Biochemist: The target is a DNA methylase from Gordonibacter sp., possibly one domain of it: MAQKFDVISELYDRACLEIITDPVKWQSFLQTAGRNFKLRFDEQFLLFIQRPDATAVLEIERWNETFERWVNKGAKGIAVFESANRSRQRLIHYFDISDTHESSHSRPVPIWNMKPEYETTVIEALKKCFR

The starting nanobody is: QVQLVESGGGLVQAGDSLRVSCAGSGFIFYFYGMGWFRQAPGKEREFVASITVLEDTNYADSVRGRFTISRDNAESMMYLQMNSLKPEDTAVYYCAADFNLLDTLTEEDEYDYWGQGTQVTVSS

How does it sit?

Structural biologist: All structures and binding outcomes here are computed, not measured. Numbering runs sequentially along each chain. The binder's CDR1 lies against target helices around Leu11, Ala15 and Ile49. CDR2 touches target Val7, while CDR3 reaches target Ile8, Gln50 and Lys76.

Biochemist: Mutations are always in the binder, and their contact partners in the target. Suppose Leu54 to Val, Asn100 to Phe and Leu105 to Tyr are introduced. What happens?

Structural biologist: Only Leu54 has a steady partner, Val7. Binding would probably weaken. No reliable pose emerges, so the cause is unclear.

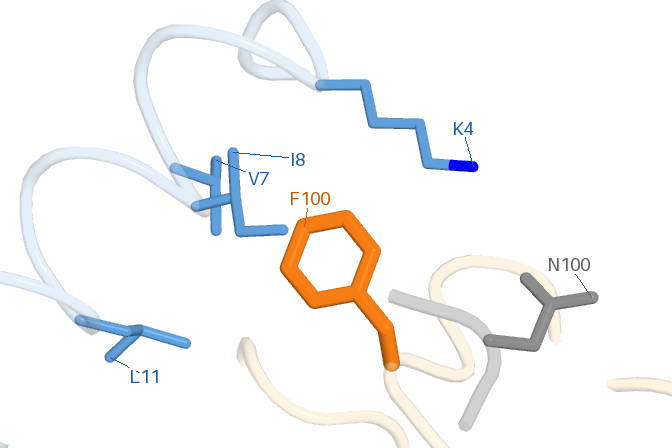
Asn100 to Phe near target Ile8 and Leu11, with the old side chain gray, the new orange and target residues blue. Dashes in these pictures mark polar contacts in a single prediction; the description keeps to bonds found in a majority of the models.

Biochemist: Tell me if Ile28 to Ser, Asn58 to Asp and Leu105 to Tyr compromise binding.

Structural biologist: Ile28 rests on Ile19 and Ile49; the others lack steady partners. Yes, predicted binding is compromised, with no dependable structure to explain why.

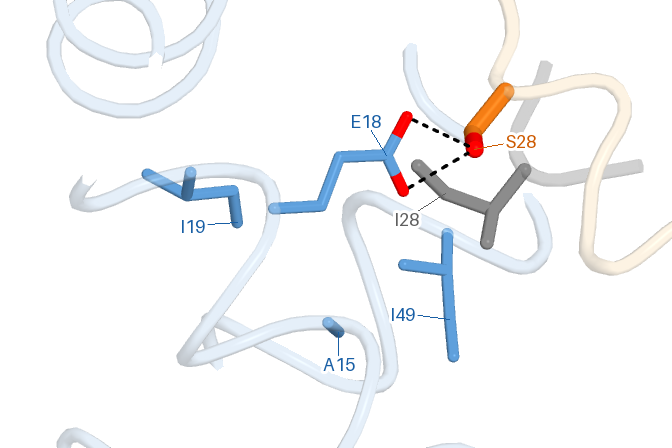
Ile28 to Ser near target Ile19 and Ile49.

Biochemist: Quick check on Leu54 to Val, Phe99 to Arg and Leu101 to Ser: gain, loss, or wash?

Structural biologist: Leu54 touches Val7, Phe99 touches Gln50, and Leu101 touches Val7 and Ile8. A predicted gain, making this the running best. Val54 keeps Val7 and Ser101 lets go. Arg99 lies against Gln50 and Arg51 and hydrogen-bonds to the Lys76 backbone, perhaps offsetting repulsion between the arginines.

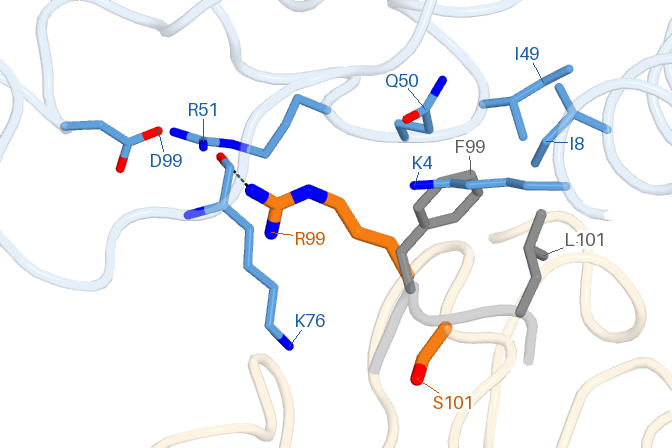
Phe99 to Arg and Leu101 to Ser near target Ile8, Gln50, Arg51 and Lys76.

Biochemist: What would you expect from Ile28 to Gly, Phe31 to Trp and Tyr113 to Gly?

Structural biologist: Ile28 now meets Lys25 and Ile49, and Tyr113 nothing steadily. Phe31 covers a largely hydrophobic patch: Ile8, Leu11, Leu46, Ile49 and Gln50. Expect much weaker binding. The pose is uncertain, but glycines may loosen the loops and tryptophan may be too bulky.

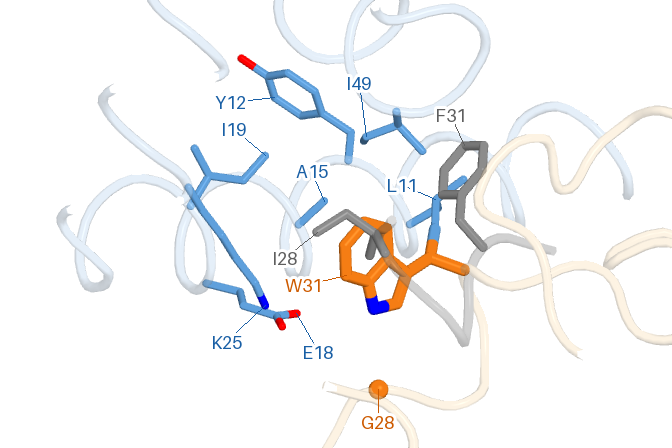
Phe31 to Trp and Ile28 to Gly near target Leu11, Lys25 and Ile49.

Biochemist: Up, down, or flat: binding after Ile28 to Ser and Asn100 to Phe?

Structural biologist: Ile28 touches Lys25 and Ile49, and Asn100 now hydrogen-bonds to Gln50. Sharply down, in the prediction, with no settled pose. The new ring might compete for space with the binder's Phe31.

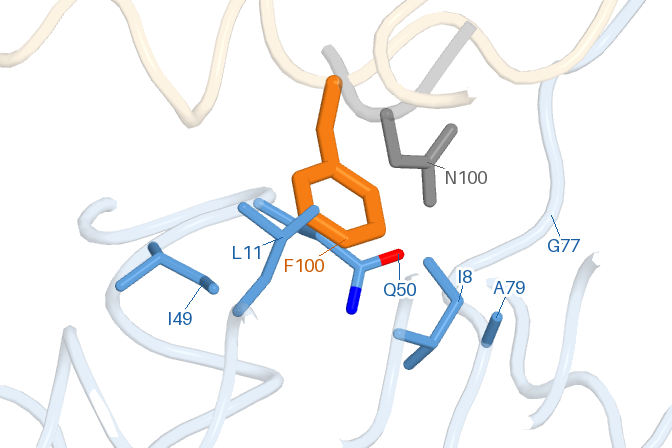
Asn100 to Phe near target Ile49 and Gln50.

Biochemist: Suppose Ile28 to Asp, Tyr30 to Asp and Arg99 to Gln go in. What happens?

Structural biologist: Ile28 and Arg99 sit as before. Tyr30 lies on Leu11, Arg14 and Ala15, hydrogen-bonding to Glu18 and the Ala15 backbone. Binding would probably weaken greatly. The placement is unreliable, though target Glu18 could repel the new carboxylates.

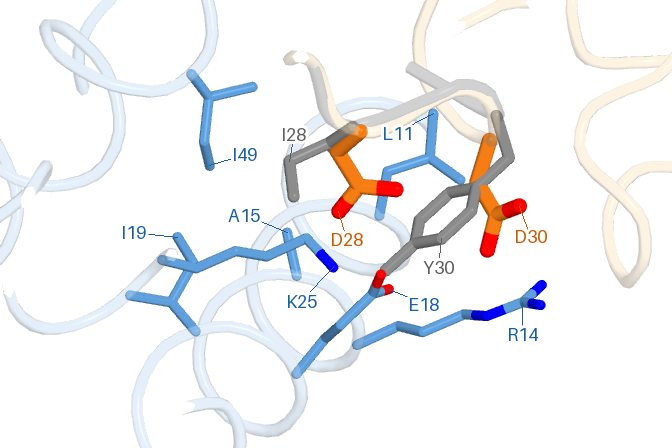
Tyr30 to Asp and Ile28 to Asp, overlaid on the earlier pose, near target Arg14, Glu18 and Lys25.

Biochemist: Tell me if Tyr30 to His and Phe31 to Tyr compromise binding.

Structural biologist: Tyr30 bonds to Glu18 and Ala15, and Phe31 covers the hydrophobic patch. Yes, modelled binding suffers. Both replacements keep their packing partners, but His30 trades those two hydrogen bonds for one to the Leu11 backbone. That trade, or a hydroxyl in greasy surroundings, may be the cost.

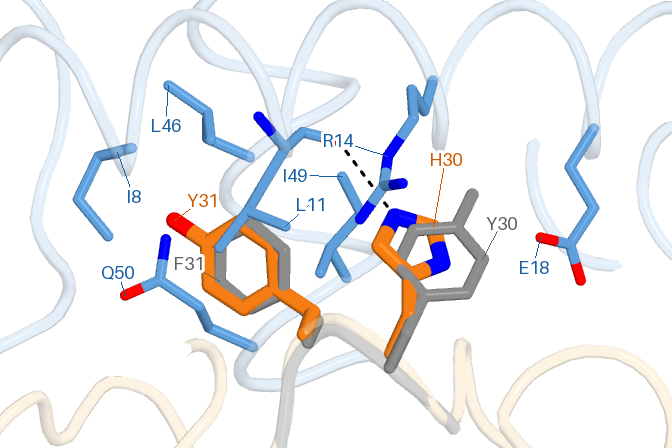
Phe31 to Tyr and Tyr30 to His near target Leu11, Glu18 and Ile49.

Biochemist: Ile28 to Ser, Phe31 to Leu and Asn100 to Phe: gain, loss, or wash?

Structural biologist: Ile28 touches Lys25 and Ile49, Phe31 the patch, and Asn100 Gln50. A computed gain, and the new running best. The pose shifts: Phe100 takes over Ile8, Leu11, Ile49 and Gln50, while Leu31 sits on Ala15 and Ile49. Ser28 hydrogen-bonds to Glu18 and Lys25, and binder Asp56 gains a salt bridge to target Lys4. Only Leu31 separates this from the failed Ser28 and Phe100 pair, suggesting the patch has room for just one ring.

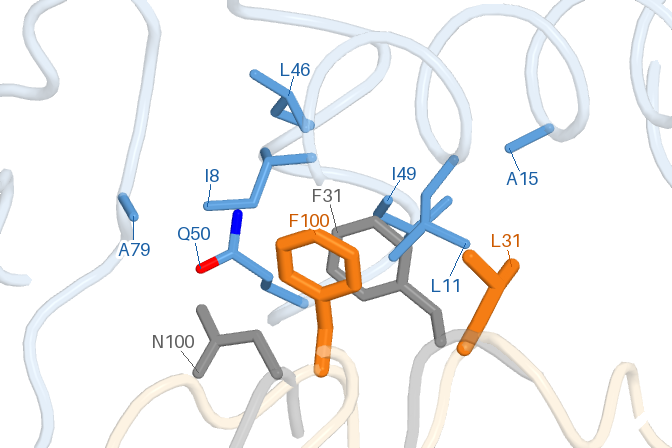
Phe31 to Leu and Asn100 to Phe near target Ile8, Leu11 and Ile49.

Biochemist: What would you expect from Leu31 to Phe and Arg99 to Phe?

Structural biologist: Leu31 touches Ala15 and Ile49; Arg99 now touches Gln50 and Pro52. Expect far weaker binding, without a convincing pose. Crowding between binder rings 31 and 100 would fit, though losing arginine may also matter.

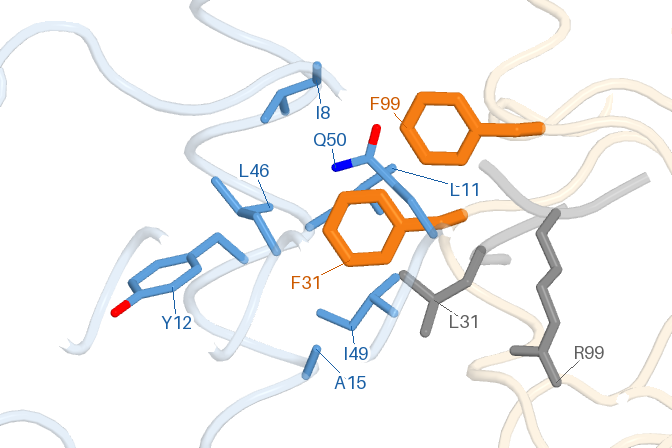
Leu31 to Phe and Arg99 to Phe near target Ala15, Ile49 and Gln50.

Biochemist: Up, down, or flat after Arg99 to Phe, Phe100 to Asn and Leu102 to Phe?

Structural biologist: Arg99 meets Gln50 and Pro52, Phe100 the patch, and Leu102 Ile8. Predicted binding is far down. No clear pose forms, plausibly because neither binder position 31 nor 100 offers the patch a ring.

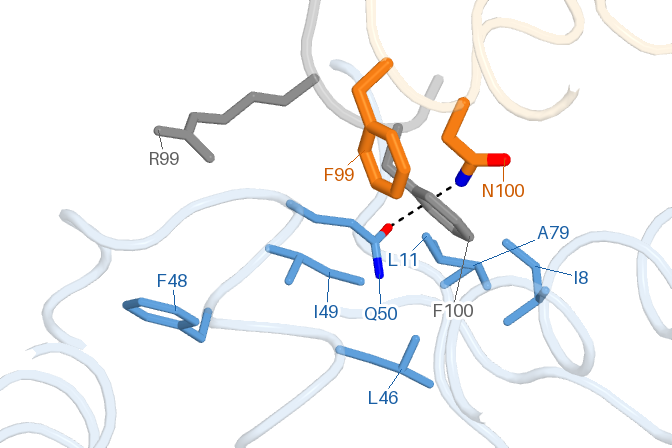
Phe100 to Asn and Arg99 to Phe near target Leu11, Ile49 and Gln50.

Biochemist: Suppose Leu105 to Tyr and Asp109 to Ser are introduced in CDR3. What happens?

Structural biologist: Leu105 now touches Lys76; Asp109 has no steady partner. Binding would likely improve, and this becomes the running best. Tyr105 stays on Lys76, Ser109 remains free, and binder Glu110 gains packing and a salt bridge with that lysine. This pairing may explain the step, though neither mutation is isolated.

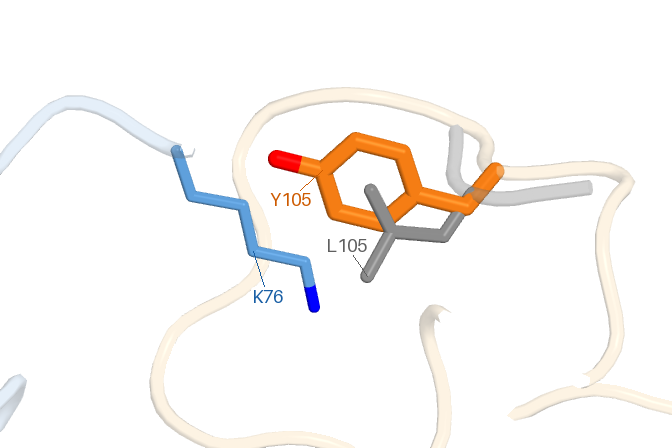
Leu105 to Tyr near target Lys76.

Biochemist: Tell me if Tyr30 to His and Asp56 to Ser compromise binding.

Structural biologist: Tyr30 bonds to Glu18 and Ala15, and Asp56 pairs with Lys4. Yes, severely, in the prediction. The pose is unresolved, but two polar anchors are probably lost together.

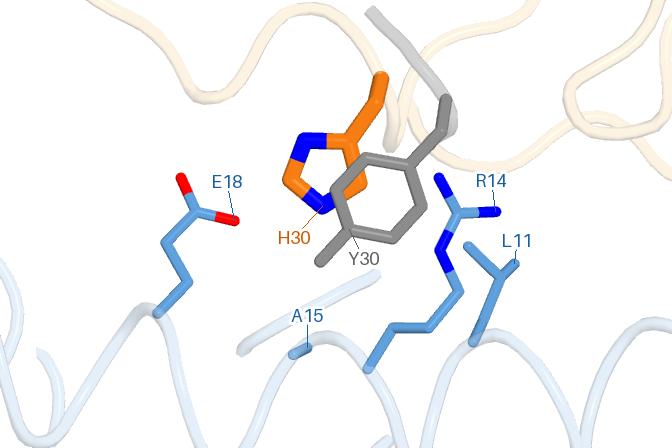
Tyr30 to His near target Ala15 and Glu18.

Biochemist: Quick check on Val54 to Leu, Arg99 to Ser and Leu102 to Val: gain, loss, or wash?

Structural biologist: Val54 touches Val7 and Ile8, and Leu102 touches Ile8. Arg99 lies on Gln50 and Pro52 and bonds to the Ile49 backbone. A large predicted loss, with no trustworthy pose. Serine probably lacks arginine's reach, and the fit around target Ile8 may suffer.

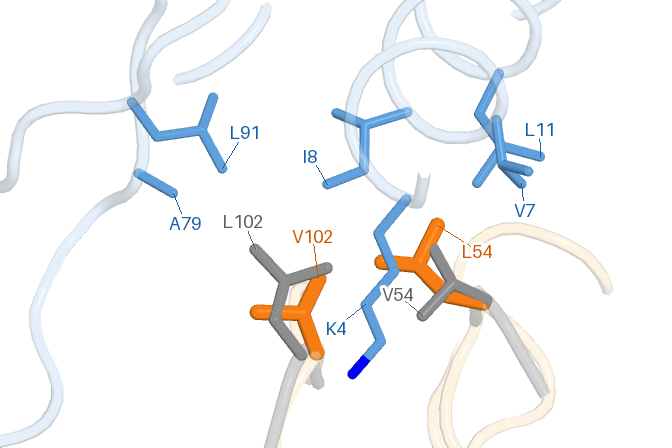
Val54 to Leu and Leu102 to Val, overlaid on the earlier pose, near target Val7 and Ile8.

Biochemist: What would you expect from Val53 to Leu, Asp56 to Trp and Leu102 to Val?

Structural biologist: They touch Leu11, Lys4 and Ile8, respectively. Expect much weaker binding. The geometry is uncertain, but tryptophan cannot keep the salt bridge, and the resized side chains may fit the helix poorly.

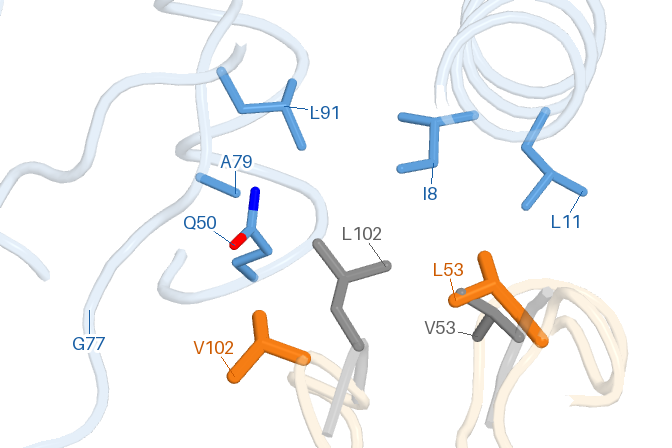
Val53 to Leu and Leu102 to Val, overlaid on the earlier pose, near target Ile8 and Leu11.

Biochemist: Up, down, or flat after Tyr30 to Ala and Phe100 to Lys?

Structural biologist: Tyr30 grips the helix from Leu11 to Glu18, and Phe100 fills the patch. Steeply down, as modelled, with no firm pose. Alanine removes both ring and hydroxyl, and lysine would likely put a charge among hydrophobic residues.

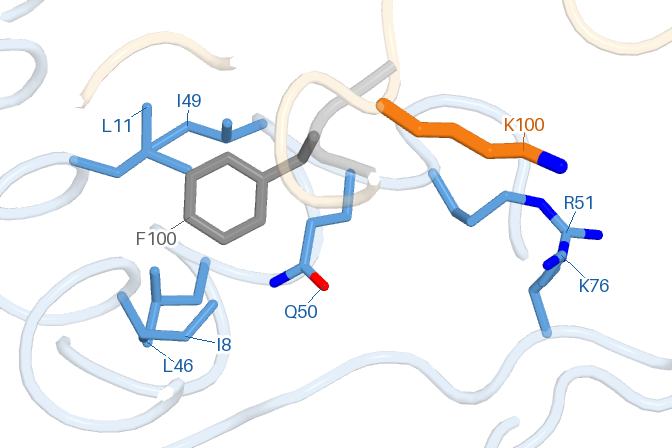
Phe100 to Lys near target Leu11, Leu46 and Ile49.

Biochemist: Suppose Leu102 to Phe and Tyr105 to Leu go in. What happens?

Structural biologist: Leu102 touches Ile8, and Tyr105 touches Lys76. Binding would probably weaken greatly. Phe102 adds Ala79 and Leu91, but Leu105 leaves Lys76, binder Glu110 loses its salt bridge there, and binder Ser28 loses its bond to Lys25. Those losses seem to outweigh the added packing.

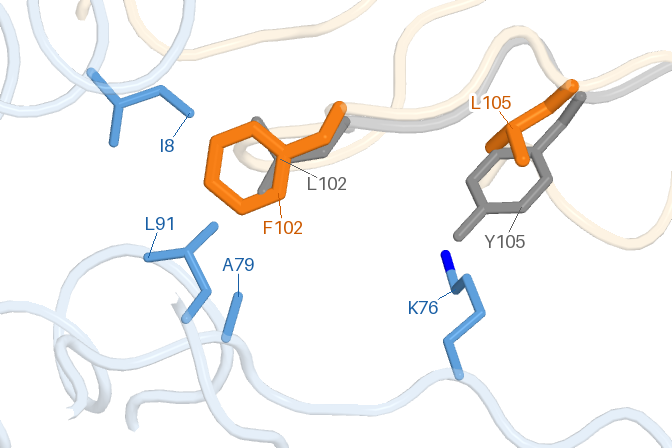
Leu102 to Phe and Tyr105 to Leu near target Ile8, Lys76, Ala79 and Leu91.

Biochemist: Which design is best overall?

Structural biologist: The one carrying Ser28, Leu31, Val54, Arg99, Phe100, Ser101, Tyr105 and Ser109: QVQLVESGGGLVQAGDSLRVSCAGSGFSFYLYGMGWFRQAPGKEREFVASITVVEDTNYADSVRGRFTISRDNAESMMYLQMNSLKPEDTAVYYCAADRFSLDTYTEESEYDYWGQGTQVTVSS

It is predicted to bind far better than the start, with moderate confidence in the interface.

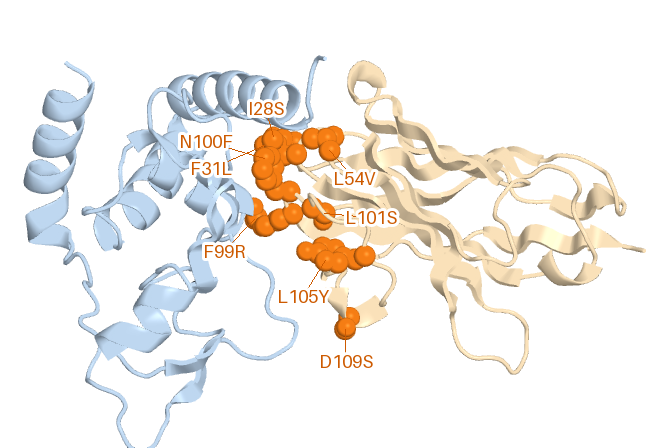
The final complex, with the target pale blue, the binder pale orange and side chains that differ from the start as orange spheres.

Biochemist: What does this target want from a binder?

Structural biologist: The predictions favor one aromatic ring, binder Phe100, on the target patch around Ile8, Leu11, Leu46 and Ile49, with the smaller Leu31 beside it. Aliphatic binder residues Val53, Val54 and Leu102 line the adjoining helix.

They also favor polar anchors around that core: binder Tyr30 and Ser28 on target Glu18, binder Arg99 reaching the target backbone, and binder Asp56 on target Lys4. Target Lys76 is held by the binder's acidic Asp98 and Glu110, with Tyr105 alongside.

They disfavor rings at both binder positions 31 and 100, or at neither, as well as charge at 100, replacing Tyr30 or Arg99, resizing Leu102 and giving up the salt bridges. Because the mutations come in groups, most of these individual preferences remain inferences.